Biochemist: The target is a head-tail joining protein from unclassified Caudoviricetes: MISIWLNRYRTGKLVRNYVKIHHLPRIGEELLMTDQRYRITDIVHEAVDDVGTWNTHIVVTDLGRPEW

The starting nanobody, numbered sequentially, is: QVQLVESGGGPVEAGGSLRLSCAASGRTSSILVMAWFRQAPGKEREFLSVLLWDTGSASIADSVKGRFTMSRDPAKITVYLQMNGLKPEDTAVYYCAASSELQDEDDGIELGNADWGQGTQVTVSS

The two are predicted to dock like this:
């Protein structure tokens, strides 16, 4: 499990959720979380200090609800 | 469920300092973030600070930036709120929260399914 910032836009505003996920996904993959589909468009690794602490940001596009 | 016990509140003179503590127990492996809020009489609950448990990184609300800092002791599963330069308007009940969900928007911070402490009273006299 890894902790990441999930970044998405909702009505033009940036919304960030801090969540745990099983694996770091790749750009172009889809996340299905609860009842919502997302496409991964960017992955950003941010160094937050000089001693090896990092934040991972995953940027997504909202694809809507699953059709099933 | 996470049980939270706050301590360190009390009366203090304006310009003074206090350090609040919040110790977590129970299902502490579910903790993703810990946070401090406060509520003054007749006002809505105000976000003060949130700490990401995995990294120890903390964010402070603009209204108290420069005066308040948040930190943790991972061995004791405890967070602290150091409050300096206290003013009468800081008088409130201070609450600790723990959550497995954090949403950050331009409009504020939301904790999903948070466990809350009982609160500790801080009273700043002039």
């Amino acid at each position: 499990m890894i902790s990441i910032w999930l970044n998405r836009y909702r009505t033009g505003k940036l919304v960030r959720n801090y969540v745990k996920i099983h694996h770091l996904p790749r750009i172009g993959e889809e996340l299905l979380m609860t009842d919502q589909r997302y496409r991964i468009t960017d992955i950003v690794h941010e160094a937050v200090d000089d001693v090896g602490t990092w934040n991972t940001h995953i940027v997504v596009t909202d694809l809507g609800r699953p059709e099933w | 469920q996470v049980q939270l016990v706050e301590s360190g509140g009390g009366p203090v003179e304006a310009g003074g300092s206090l350090r609040l503590s919040c110790a977590a127990s129970g299902r502490t492996s579910s903790i993703l973030v810990m946070a401090w809020f406060r509520q003054a009489p007749g006002k809505e609950r105000e976000f003060l600070s949130v700490l990401l448990w995995d990294t120890g990184s903390a964010s402070i609300a603009d209204s108290v930036k420069g005066r308040f800092t948040m930190s943790r002791d991972p061995a004791k599963i405890t967070v602290y709120l150091q409050m300096n330069g206290l003013k009468p308007e800081d008088t409130a009940v201070y609450y600790c929260a723990a959550s497995s969900e954090l949403q950050d928007e331009d409009d504020g911070i939301e904790l999903g399914n948070a466990d809350w402490g009982q609160g500790t009273q801080v009273t700043v006299s002039s």

Structural biologist: Every structure and outcome here is a computed prediction, not an experimental measurement.

Biochemist: What happens with L32F in the nanobody's CDR1, plus L102Y and D104N in CDR3?

Structural biologist: Leu32 rests against target Tyr18, Val19 and Lys20. Leu102 touches target Trp5 and Tyr18, and Asp104 forms a salt bridge with target Arg16; their backbones hydrogen-bond to those of Tyr18 and Arg16, respectively. The calculation disfavors the variant and finds no reliable pose. The larger rings may crowd the target's strand.

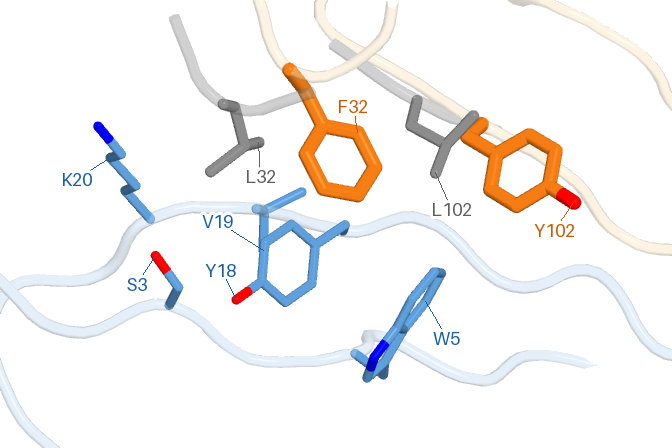
L102Y and L32F near Trp5, Tyr18 and Lys20, with old side chains gray, new ones orange and target residues blue. These views use one predicted model apiece and draw its polar contacts as dashes; the description keeps to bonds found in a majority of the models.

Biochemist: And T55V in CDR2, with L102D and D104L?

Structural biologist: Thr55 touches target Thr53, while Leu102 and Asp104 lie along the target's strand. This is also disfavored, with no dependable placement. A charge beside the target's aromatic rings could be costly.

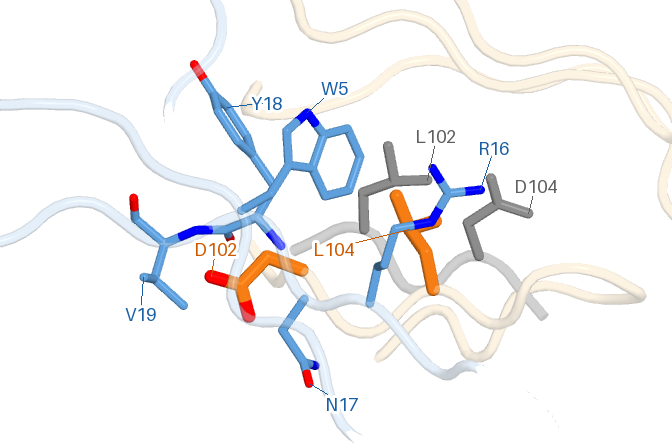
L102D and D104L near target Trp5, Arg16 and Tyr18.

Biochemist: What about L102A with E105V?

Structural biologist: Leu102 covers target Trp5 and Tyr18, and CDR3's Glu105 lies against target Val15. The pair is disfavored and the pose uncertain, perhaps because alanine covers too little.

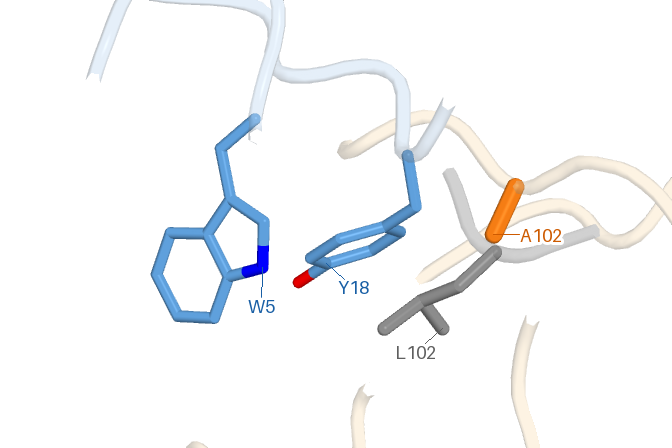
L102A beside target Trp5 and Tyr18.

Biochemist: Does S29D in CDR1 matter?

Structural biologist: Ser29 only grazes target Lys20. The calculation is indifferent, so the starting design stays. Aspartate remains just as peripheral, with no salt bridge.

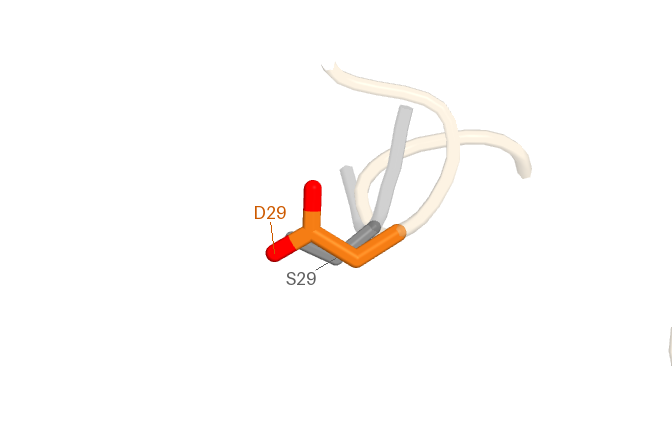
S29D, with no target residue close enough to draw.

Biochemist: How does L102T fare alone?

Structural biologist: It replaces the leucine against target Trp5 and Tyr18, and is disfavored. No convincing pose emerges. This isolates position 102, suggesting that leucine's shape and nonpolar surface help seat the starting loop.

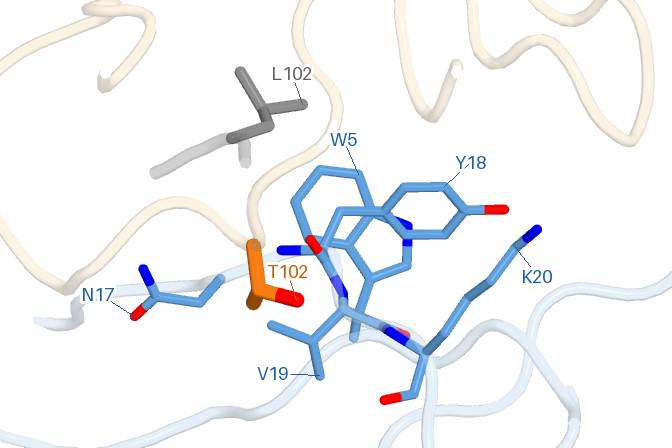
L102T laid onto the earlier pose, near target Trp5 and Tyr18.

Biochemist: What about L32A with E101N?

Structural biologist: Leu32 spans target Tyr18 through Lys20; Glu101, in CDR3, has no steady partner. The calculation strongly favors this pair, making it the best design so far. Ala32 keeps Tyr18 and Val19, while Asn101 hydrogen-bonds to target Asn17 and touches Val19. Target Lys20 gains hydrogen bonds to the backbone of nanobody Ser29 and Ile31, and a salt bridge to Asp54, though Leu102 leaves target Trp5. Alanine may make room for Lys20, but the credit cannot be divided.

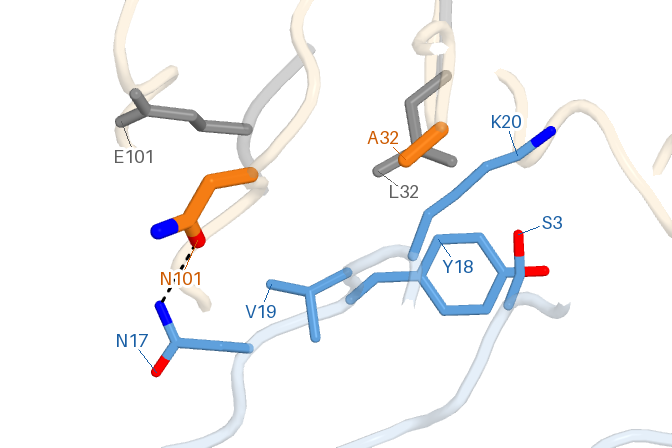
L32A and E101N beside target Asn17, Tyr18, Val19 and Lys20.

Biochemist: And D104V on that design?

Structural biologist: Asp104 has its salt bridge and backbone hydrogen bond with target Arg16. Valine is favored, and this becomes the best design so far. It keeps the backbone bond and reaches target Trp5. Covering that ring apparently outweighs the salt bridge, and valine suits strand geometry.

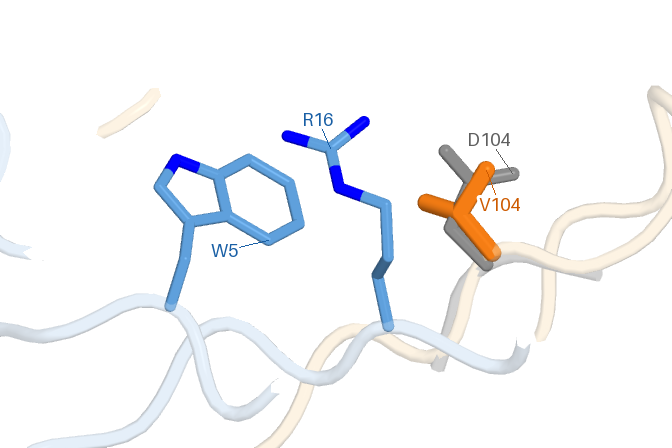
D104V near target Trp5 and Arg16.

Biochemist: What do S29R, A32I and D54Q do?

Structural biologist: Ser29's backbone bonds to target Lys20, and Ala32 touches target Tyr18 and Val19. CDR2's Asp54 hydrogen-bonds to target Ser3 and pairs with Lys20. The set is strongly disfavored. Arg29 keeps the backbone bond and Ile32 reaches Lys20, but neutral Gln54 loses the salt bridge and part of the bonding to Ser3. Nanobody Ile31 also loses Lys20, and Asn101 loses Val19. Both added bulk and lost charge may hurt.

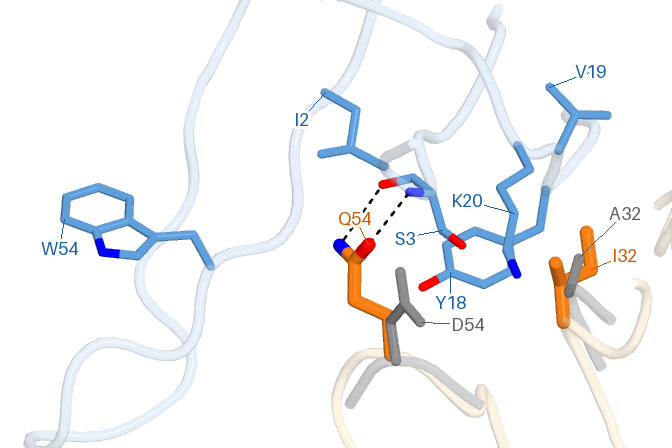
D54Q and A32I near target Ser3, Tyr18 and Lys20.

Biochemist: What about D54E, N101T and Q103E?

Structural biologist: Asp54 holds target Ser3 and Lys20, and Asn101 meets target Asn17 and Val19. CDR3's Gln103 hydrogen-bonds to target Arg8 and Asn17 and touches Val15. The calculation disfavors the combination. Glu103 gains a salt bridge to Arg8, but Glu54 loses the one to Lys20, and Thr101 no longer bonds to Asn17. Side-chain reach seems to matter even when charge is preserved.

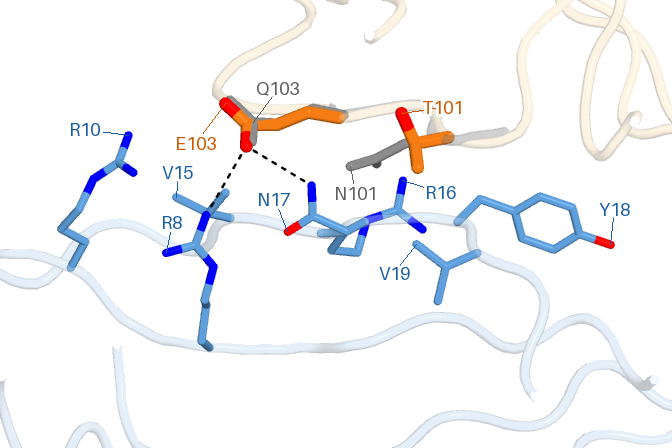
Q103E and N101T near target Arg8, Asn17 and Val19.

Biochemist: And N101V with Q103Y?

Structural biologist: Both original amides hydrogen-bond to target Asn17. Replacing them is strongly disfavored, leaving no trustworthy pose. Valine's side chain cannot hydrogen-bond, and tyrosine may fit poorly in glutamine's place.

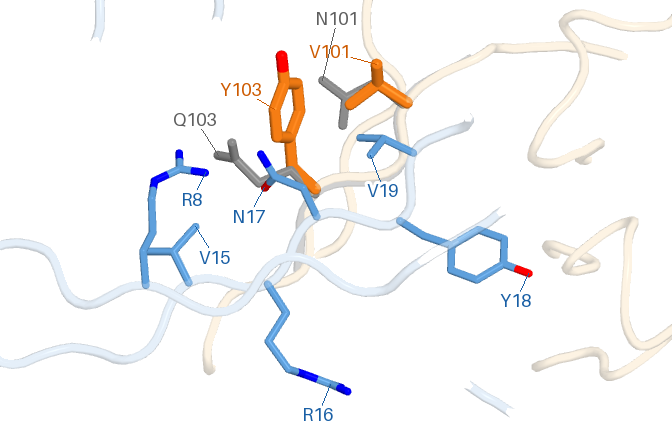
Q103Y and N101V near target Arg8, Val15 and Asn17.

Biochemist: How about L52F with N101Y?

Structural biologist: CDR2's Leu52 sits against target Trp5 and Tyr18, and Asn101 against target Asn17 and Val19. This too is strongly disfavored. Yet both rings keep those partners, and Tyr101 adds target Met33. Nanobody Ser100 gains a backbone bond to target Lys20 as Ser29 loses its own. The contacts don't explain so large a drop.

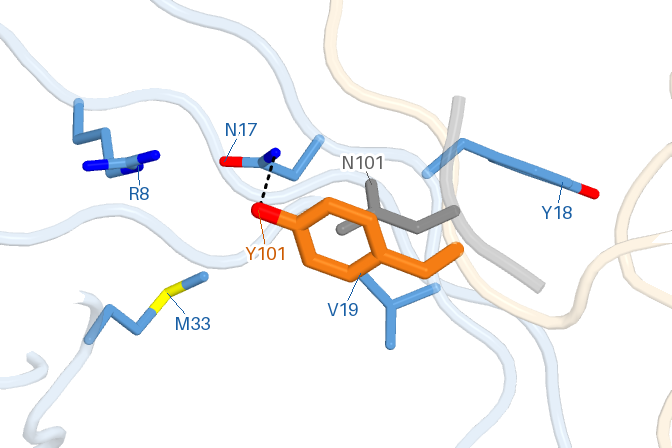
N101Y near target Asn17, Val19 and Met33.

Biochemist: What happens with A32P and T55R?

Structural biologist: Ala32 touches target Tyr18 and Val19; Thr55 now merely brushes target Tyr18, Thr53 and Asn55. The variant is neither favored nor disfavored, and is not kept. Pro32 adds target Lys20, Arg55 hydrogen-bonds to target Asn55 and Trp54's backbone, and nanobody Ser30 reaches target Met1. Losses at nanobody Ile31, Val33 and Asp54 may cancel those gains.

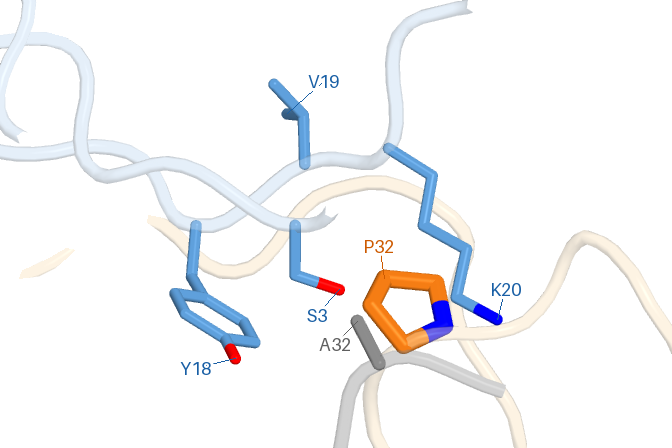
A32P near target Tyr18, Val19 and Lys20.

Biochemist: And A32L with V104I?

Structural biologist: Ala32 lies by target Tyr18 and Val19, and Val104 by target Trp5 and Arg16. The calculation strongly disfavors the pair. Ile104 keeps valine's contacts. Leu32 touches target Lys20 again, while that lysine's bonds to nanobody Ser29 and Ile31 vanish, as does Asp54's bond to the target Ser3 backbone. That points toward crowding at 32, without clearing Ile104.

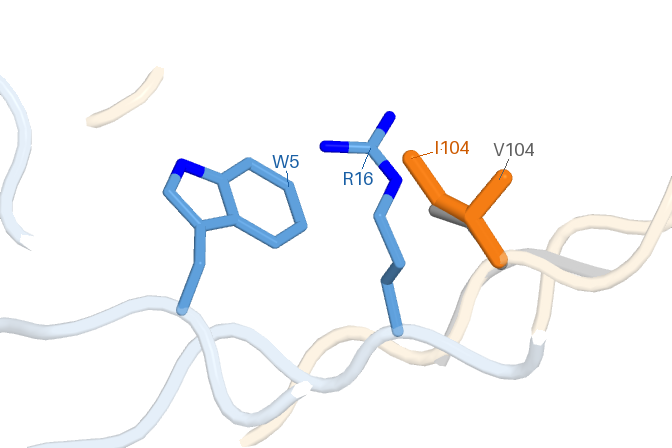
V104I near target Trp5 and Arg16.

Biochemist: What about S29T, A32F and T55V?

Structural biologist: Ser29's backbone holds target Lys20, Ala32 sits beside target Val19, and Thr55 makes only glancing contact. Together the replacements are strongly disfavored, with no reliable docking. Phenylalanine's bulk is a plausible cause.

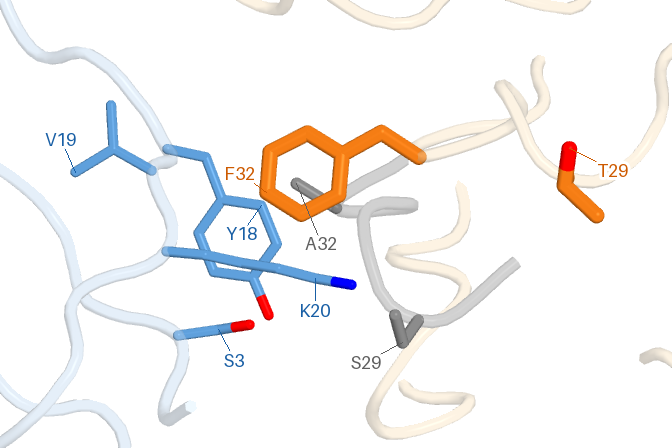
A32F and S29T near target Tyr18, Val19 and Lys20.

Biochemist: And A32K with T55Y?

Structural biologist: Again Ala32 starts against target Tyr18 and Val19, with Thr55 at the fringe. The calculation strongly disfavors this variant and cannot place it confidently. Lysine would bring length and positive charge near target Lys20, though tyrosine may contribute.

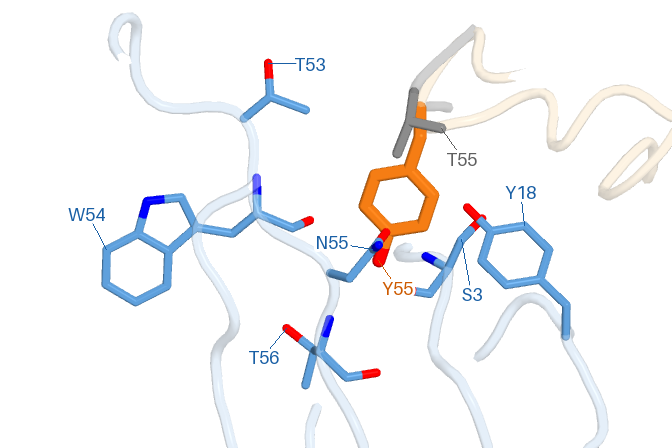
T55Y laid onto the earlier pose, near target Tyr18, Thr53 and Asn55.

Biochemist: What do I31W and L52W do?

Structural biologist: In CDR1, Ile31's backbone bonds to target Lys20; Leu52 contacts target Trp5 and Tyr18. The pair is disfavored. Both tryptophans keep those contacts, but nanobody Asp54 loses part of its hold on target Ser3, possibly because the larger ring shifts CDR2.

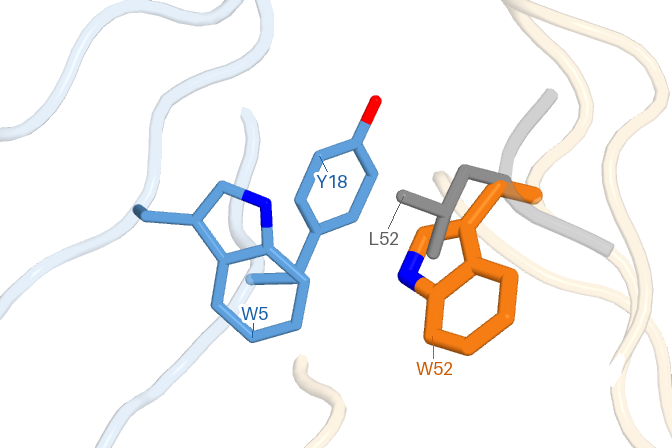
L52W beside target Trp5 and Tyr18.

Biochemist: How about S30P, T55I and G112I?

Structural biologist: CDR1's Ser30 skims target Lys20, Thr55 skims target Tyr18, Thr53 and Asn55, and CDR3's Gly112 has no steady target contact. This variant is favored and becomes the best design so far. Pro30 settles against target Met1 and Lys20, and Ile55 against target Tyr18 and Asn55; Ile112 stays off the interface. Added nonpolar contact may compensate for losing the Ser29 and Ile31 bonds to Lys20 and nanobody Val33's contact with Tyr18. No single replacement can take the credit.

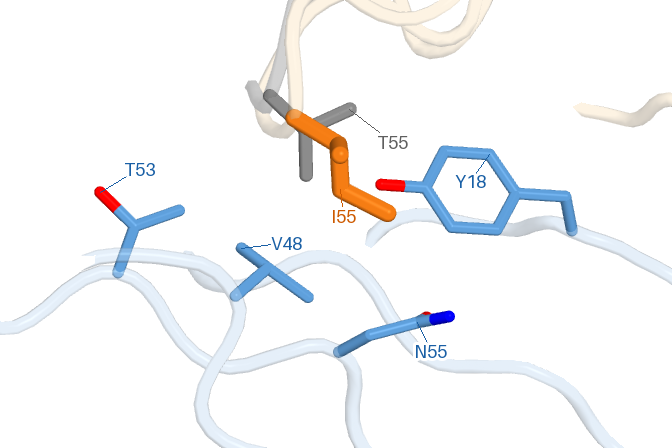
T55I near target Tyr18, Thr53 and Asn55.

Biochemist: Which design is best overall?

Structural biologist: That one, carrying S30P, L32A, T55I, E101N, D104V and G112I. The calculation strongly favors it over the start, though its interface is predicted with only moderate confidence.

Its sequence is: QVQLVESGGGPVEAGGSLRLSCAASGRTSPIAVMAWFRQAPGKEREFLSVLLWDIGSASIADSVKGRFTMSRDPAKITVYLQMNGLKPEDTAVYYCAASSNLQVEDDGIELINADWGQGTQVTVSS

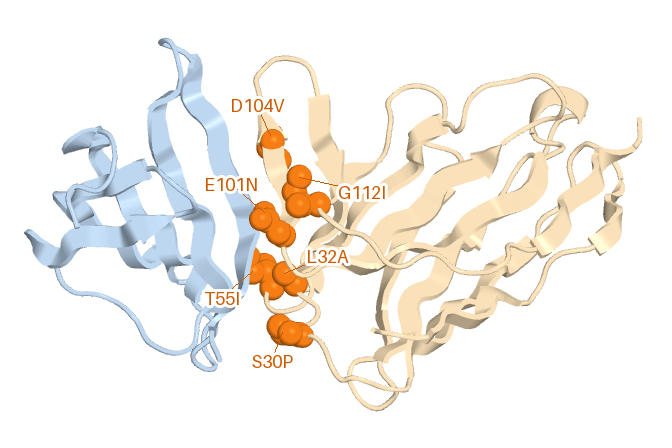
The final complex, with the target pale blue, the nanobody pale orange and changed side chains as orange spheres.

Biochemist: So what does this target want from a binder?

Structural biologist: The predictions favor CDR3 pairing with the target's strand through the backbones of Leu102 and Val104, with amides at 101 and 103 bonding to target Asn17 and Glu105 resting against target Val15. They favor moderately sized nonpolar side chains around target Trp5 and Tyr18, supplied by Leu52, Ile55 and Val104. A compact residue at 32 and aspartate at 54 suit the area around target Ser3 and Lys20, with Pro30 alongside.

Variants that replace Leu102 or Asn101, lengthen Asp54, or put large side chains at 32 or rings at 52 are disfavored, although most of that evidence comes from combined replacements.